# Mutating a Nanobody Against a Bacterial Addiction Module Antitoxin

The target was a bacterial addiction module antitoxin: MQIKWLRRALRNLEQAHNYVFQENPTAAQELIIKIQNAANQLEKYPFMGKNGRIEGTRELIISHSPYILIYRVKEESVEILRILHTSKRYPK

The starting nanobody, numbered sequentially along its chain, was: EVQLVESGGGLVQPGRSLTLSCAASGFSVRLASMGWYRQAPGKQRELVAAIYGTTIKYADSVKGRFTISRDNAKNSIYLQMNSLRPEDTALYYCAAIDFSLIALYWGQGTQVTVSS

All structures and binding outcomes here were computed rather than measured.

## 1. Y52→R

The mutation Y52→R in CDR2 increased predicted affinity. Tyrosine had hydrogen-bonded to target E14 and lain against E14, H17, N18 and F21. Arginine kept the packing with the last three, formed a salt bridge to E14 and added a hydrogen bond to N18. These polar contacts may have helped in this background, although that did not make them essential. The candidate became the current lead.

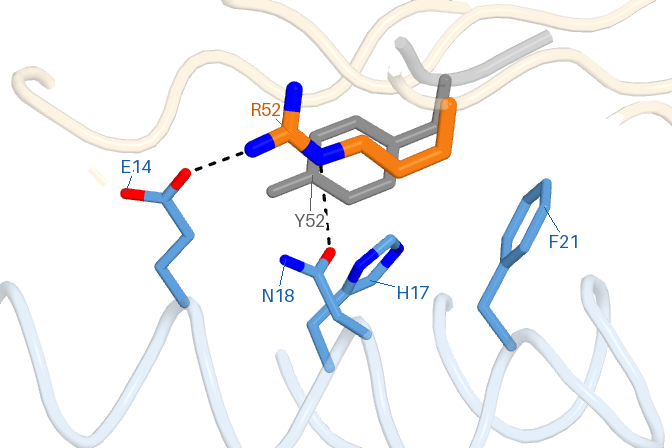
Y52→R is shown with the old side chain in gray, the new one in orange and target E14, H17, N18 and F21 in blue. Throughout, dashed lines are the polar contacts of just the one model drawn; the text goes by what most predictions agree on, which may be fewer bonds.

## 2. T55→D

With T55→D in CDR2, the prediction was essentially unchanged. Aspartate, like threonine, touched target F21 and hydrogen-bonded to Q22, while binder K57 gained contact with F21. Either short polar side chain apparently served, and the current lead kept T55.

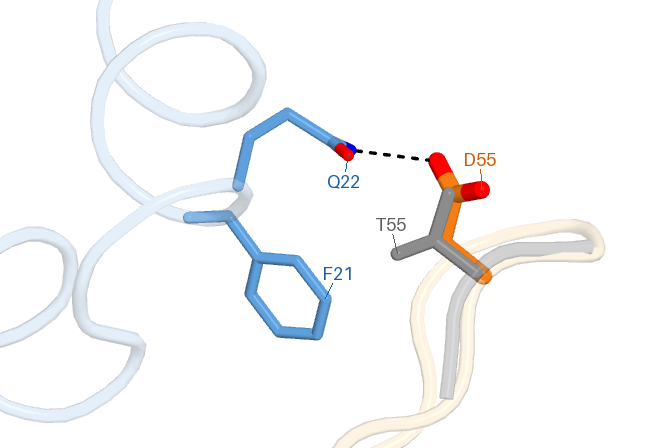
T55→D is shown beside target F21 and Q22.

## 3. F99→T

The CDR3 mutation F99→T came out behind in the prediction. Threonine retained phenylalanine's contacts with target E14 and H17 and added L13, while binder S33 and T55 also gained packing. A small polar group probably could not replace the broad face of an aromatic ring, even with these additions. F99 stayed.

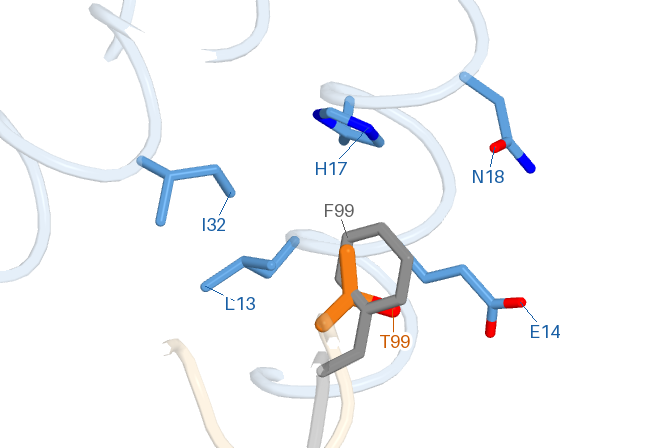
F99→T is shown with target L13, E14 and H17.

## 4. K57→N

The candidate carrying K57→N in CDR2 was predicted to bind more weakly. Asparagine preserved the hydrogen bond to the backbone of target Q22 and the contact with P25, but no longer lay against Q22. Binder T55 also lost its hydrogen bond to that residue. The shorter side chain may have covered this patch less well, and lysine was retained.

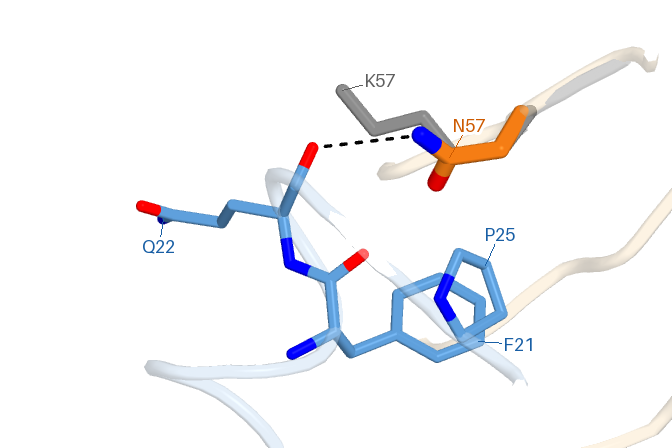
K57→N appears alongside target F21, Q22 and P25.

## 5. I97→L

Predicted affinity decreased sharply with I97→L in CDR3. Isoleucine had rested against both Q29 and I32 of the target, whereas leucine reached only I32. Because the two are hydrophobic isomers, the likely cause was shape: branching at the β-carbon seemed to suit this helical surface. The mutation was discarded.

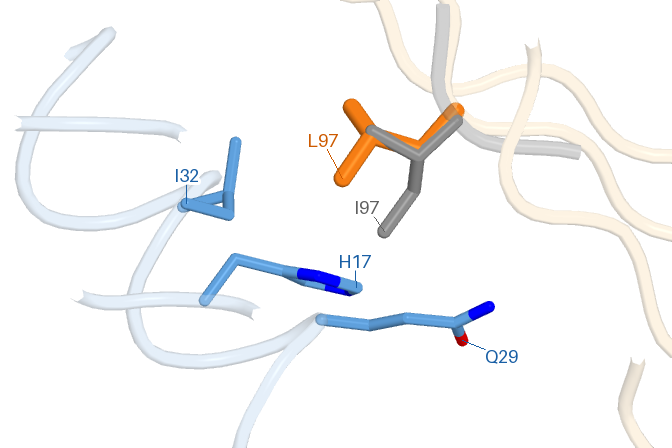
I97→L is shown among target H17, Q29 and I32.

## 6. A50→D

The calculation strongly disfavored A50→D in CDR2. Alanine had sat against target F21 and P25, and aspartate kept only F21. Although new contacts appeared elsewhere, binder R52 lost its salt bridge to target E14, and binder S33 its hydrogen bond to H17. A larger, charged group on a nonpolar patch probably unsettled the surrounding interface. A50 remained.

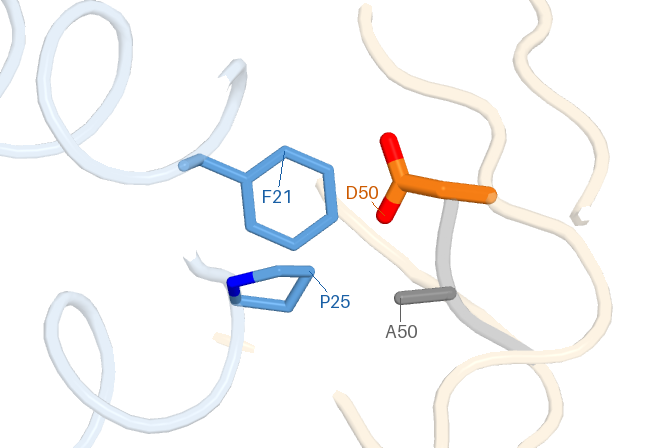
A50→D is shown next to target F21 and P25.

## 7. I102→V

The predicted effect of I102→V in CDR3 was positive. Valine gave up contact with target L10 but kept W5, L13 and the hydrogen bond from its backbone to Q36. No new contact explained the gain, though a smaller nonpolar side chain may have fitted more easily. This candidate became the current lead, carrying R52 and V102.

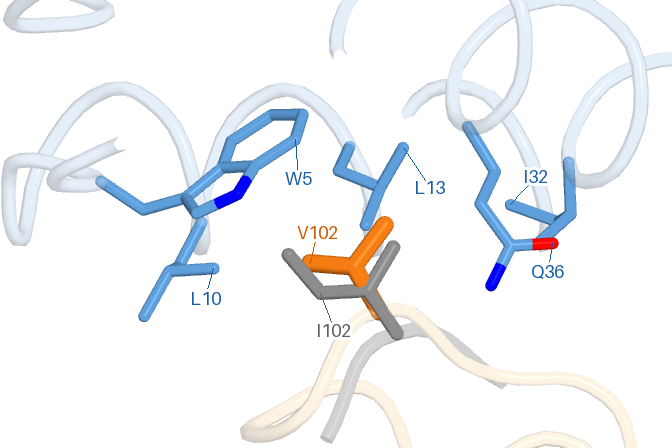
I102→V is shown with target W5, L10, L13 and Q36.

## 8. F99→R

F99→R in CDR3 came out far behind in the prediction. Phenylalanine had leaned on target E14 and H17, but the arginine candidate could not be placed reliably, so its contacts were unknown. Loss of the aromatic ring was a plausible cause, with the nearby acidic E14 offering no evident compensation. The current lead kept F99.

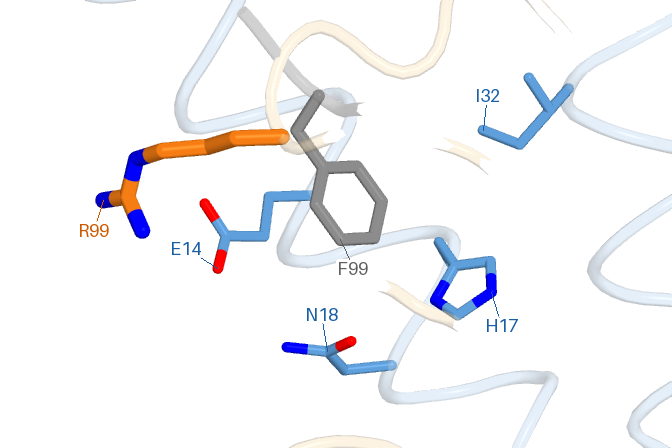
F99→R, overlaid on the earlier design's pose, is shown near target E14, H17, N18 and I32.

## 9. K57→Q

For K57→Q in CDR2, the predicted effect was negative. Glutamine still touched target F21 and P25 and hydrogen-bonded to the Q22 backbone, but lost lysine's packing against Q22. As with asparagine, an amide that preserved the hydrogen bond was apparently not enough, and K57 stayed.

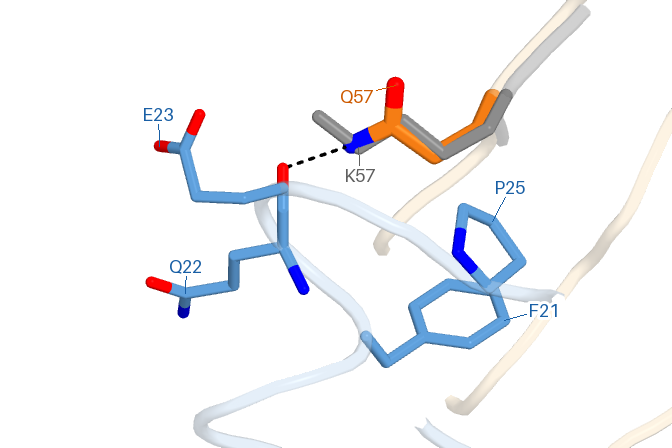
K57→Q appears beside target F21, Q22, E23 and P25.

## 10. R52→S

The CDR2 mutation R52→S left predicted affinity about the same. Serine maintained the hydrogen bond to target N18 and the contact with F21, while losing the E14 salt bridge and the packing against H17 and N18. The salt bridge therefore seemed dispensable in this background. With no advantage to serine, R52 was kept.

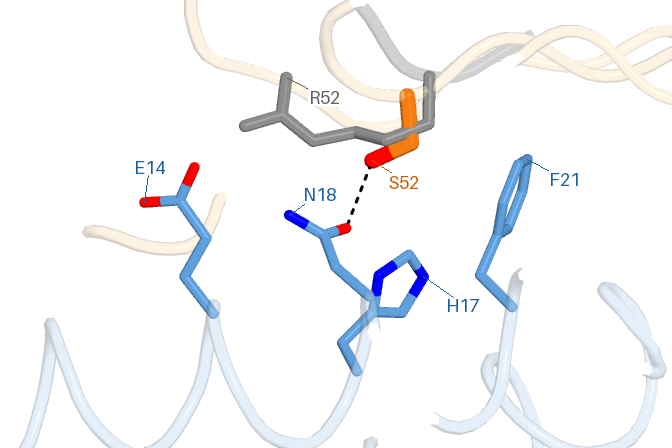
R52→S is shown with target E14, H17, N18 and F21.

## 11. D98→V

With D98→V in CDR3, the nanobody was predicted to bind more tightly. Neither residue made a lasting contact with the target, but binder V102 gained packing against target Q36. The effect was presumably indirect, perhaps through an uncharged, β-branched residue adjusting the loop. V98 joined R52 and V102 in the current lead.

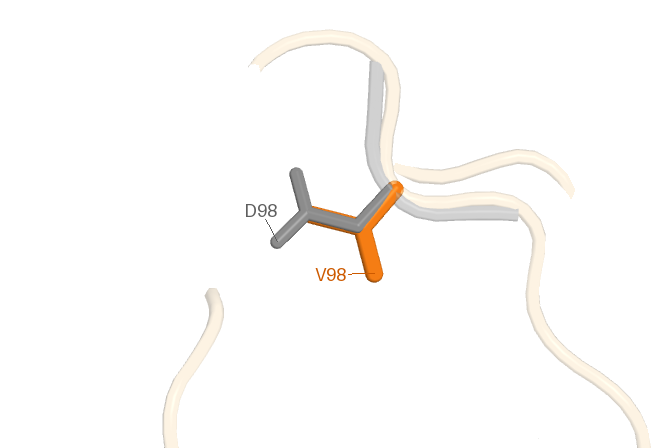
D98→V is shown with no target residue near enough to draw.

## 12. K57→H

K57→H in CDR2 came out level with the current lead in the prediction. Histidine touched target F21 and P25 and hydrogen-bonded to the backbones of both F21 and Q22. Like the amides, it lost packing against Q22, but the added bond to F21 may have compensated. Lysine remained in place.

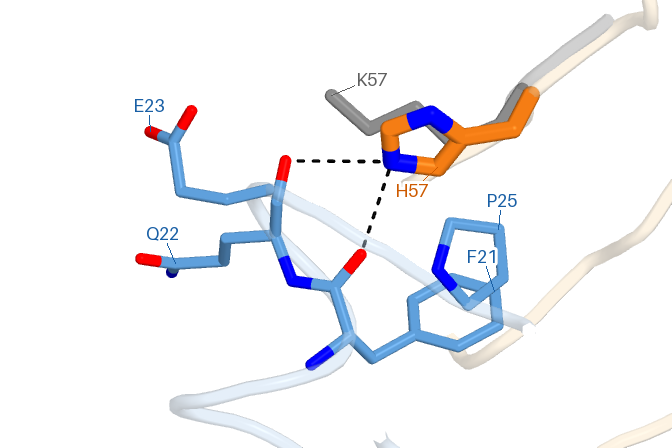
K57→H is shown near target F21, Q22, E23 and P25.

## 13. T55→Q

The predicted effect of T55→Q in CDR2 was neutral. Glutamine stayed against target F21 but lacked threonine's hydrogen bond to Q22, which suggested that this bond contributed little. The mutation was not carried forward.

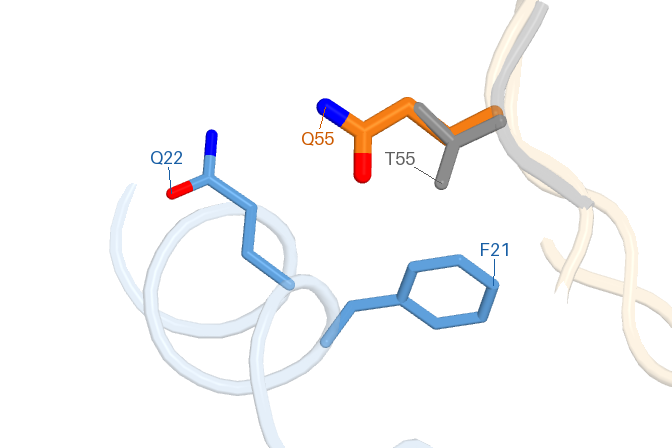
T55→Q appears with target F21 and Q22.

## 14. V102→A

V102→A in CDR3 made little difference to predicted affinity. Alanine touched only target W5, giving up L13 and both the packing and the backbone hydrogen bond with Q36. Binder A50 also lost target P25, while framework residues Y37 and W106 settled against target Q29, possibly offsetting the losses. V102 was retained.

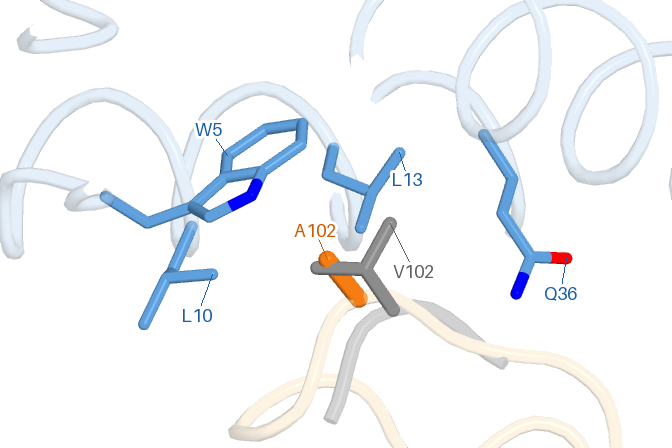
V102→A is shown among target W5, L10, L13 and Q36.

## 15. R52→Y

The CDR2 reversion R52→Y was neither favored nor disfavored by the calculation. Tyrosine replaced the salt bridge to target E14 with a hydrogen bond and lay along E14, H17, N18 and F21, while binder S33 and W106 gained packing. Arginine's earlier advantage thus seemed to depend on the rest of the sequence, which had since changed in CDR3. R52 stayed.

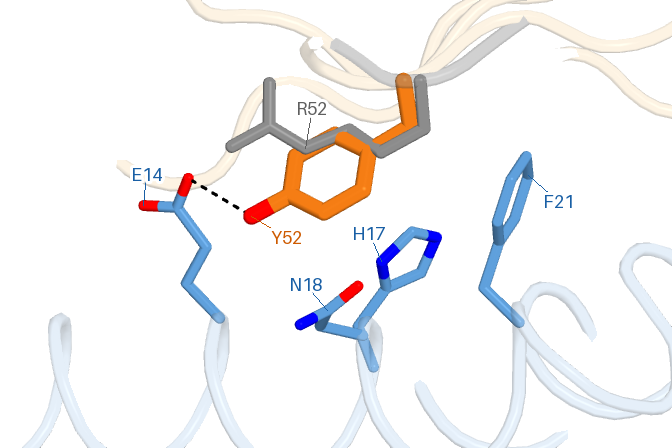
R52→Y is shown beside target E14, H17, N18 and F21.

## 16. A50→I

Predicted affinity decreased with A50→I in CDR2. Isoleucine touched target F21 and P25 as alanine had, but binder S33, T55 and V102 lost their hydrogen bonds to target H17, Q22 and Q36, respectively. The added bulk probably shifted the two surfaces out of alignment. Alanine was kept.

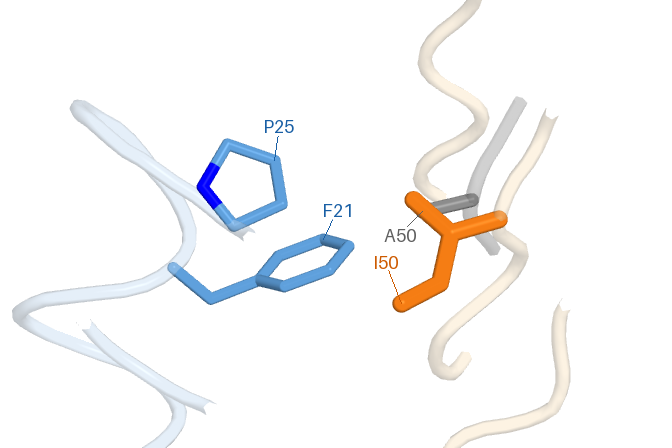
A50→I appears next to target F21 and P25.

## 17. S28→T

The candidate with S28→T in CDR1 was predicted to bind about as tightly as the current lead. Neither serine nor threonine engaged the target consistently, so the extra methyl group presumably had little to affect. S28 remained.

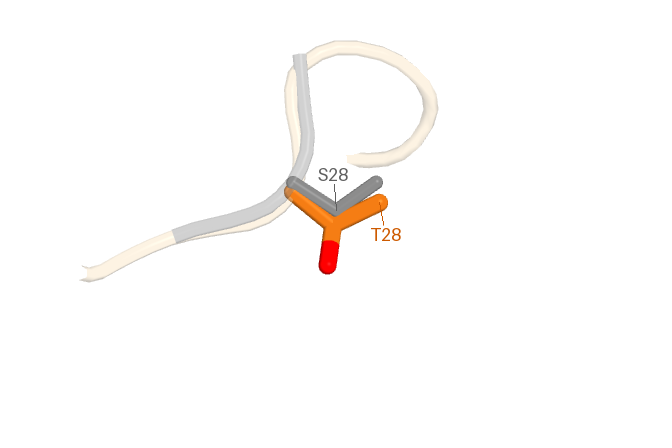
S28→T is shown without target residues, none being close enough to draw.

## 18. V102→N

V102→N in CDR3 had a strongly negative predicted effect. Asparagine still touched target W5 and L13 and kept its backbone hydrogen bond to Q36, losing only the packing against Q36. Alanine had lost more without penalty, so the likelier cost was stripping water from a polar amide to seat it against hydrophobic residues. Valine stayed.

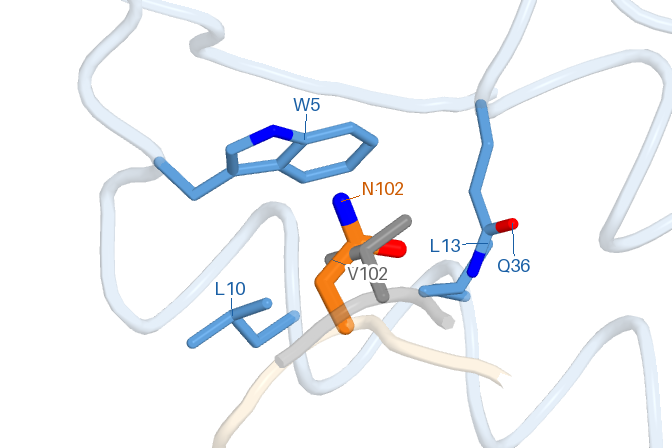
V102→N is shown with target W5, L10, L13 and Q36.

## 19. A103→L

With A103→L in CDR3, the nanobody was predicted to bind much more weakly. Both side chains merely grazed target Q36. Binder V102 lost its packing there, and binder W106 gained contact with target Q29. These small changes did not explain so large an effect, although leucine may have crowded the loop. The mutation was dropped.

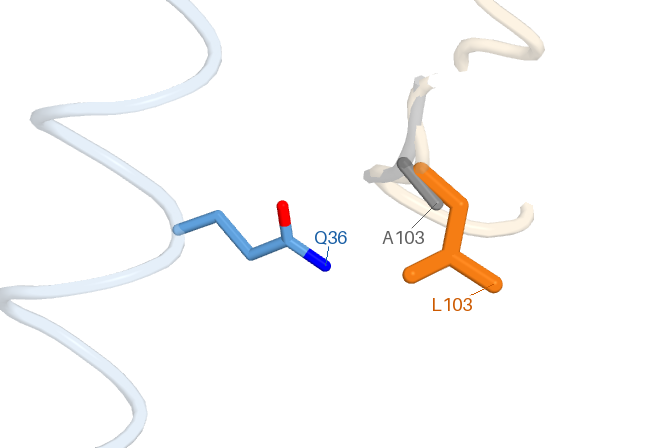
A103→L is shown beside target Q36.

## The final design and what the target wants

The best design was candidate 11, which combined Y52→R, I102→V and D98→V. It came out far ahead of the starting nanobody in the prediction, and its interface was modelled with confidence.

Its sequence was: EVQLVESGGGLVQPGRSLTLSCAASGFSVRLASMGWYRQAPGKQRELVAAIRGTTIKYADSVKGRFTISRDNAKNSIYLQMNSLRPEDTALYYCAAIVFSLVALYWGQGTQVTVSS

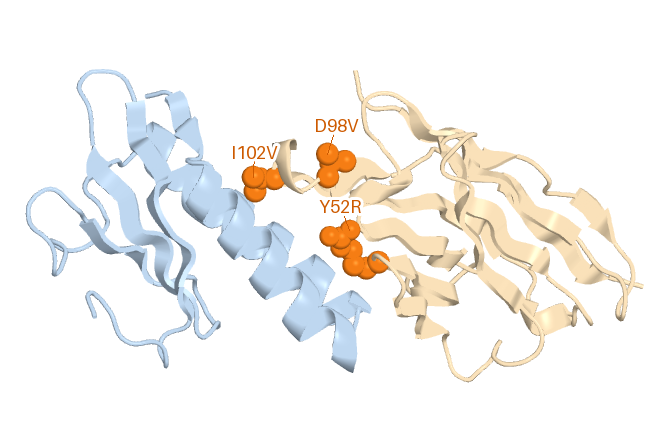
The whole final complex is shown with the target in pale blue, the binder in pale orange and the side chains that differ from the start as orange spheres.

On this largely helical site, the predictions favored a closely fitting, nonpolar CDR3: isoleucine at 97 against target Q29 and I32, phenylalanine at 99 against E14 and H17, and valine or alanine at 102 beside W5. They also preferred valine to aspartate at 98 and alanine to leucine at 103, although those positions made little or no direct contact.

In CDR2, the calculation favored a small alanine at 50 against target F21 and P25, and lysine or histidine at 57 to reach the Q22 backbone. Position 52 accepted arginine, serine or tyrosine in the later leads, and position 55 accepted each polar residue tried. Binder S33, Y37, L47 and L104 completed the interface but were never varied.

The changes most strongly disfavored were charge at 50 or 99, a polar amide at 102, altered branching at 97 and bulk at 103. Isoleucine at 50, threonine at 99 and amides at 57 carried smaller but clear predicted costs.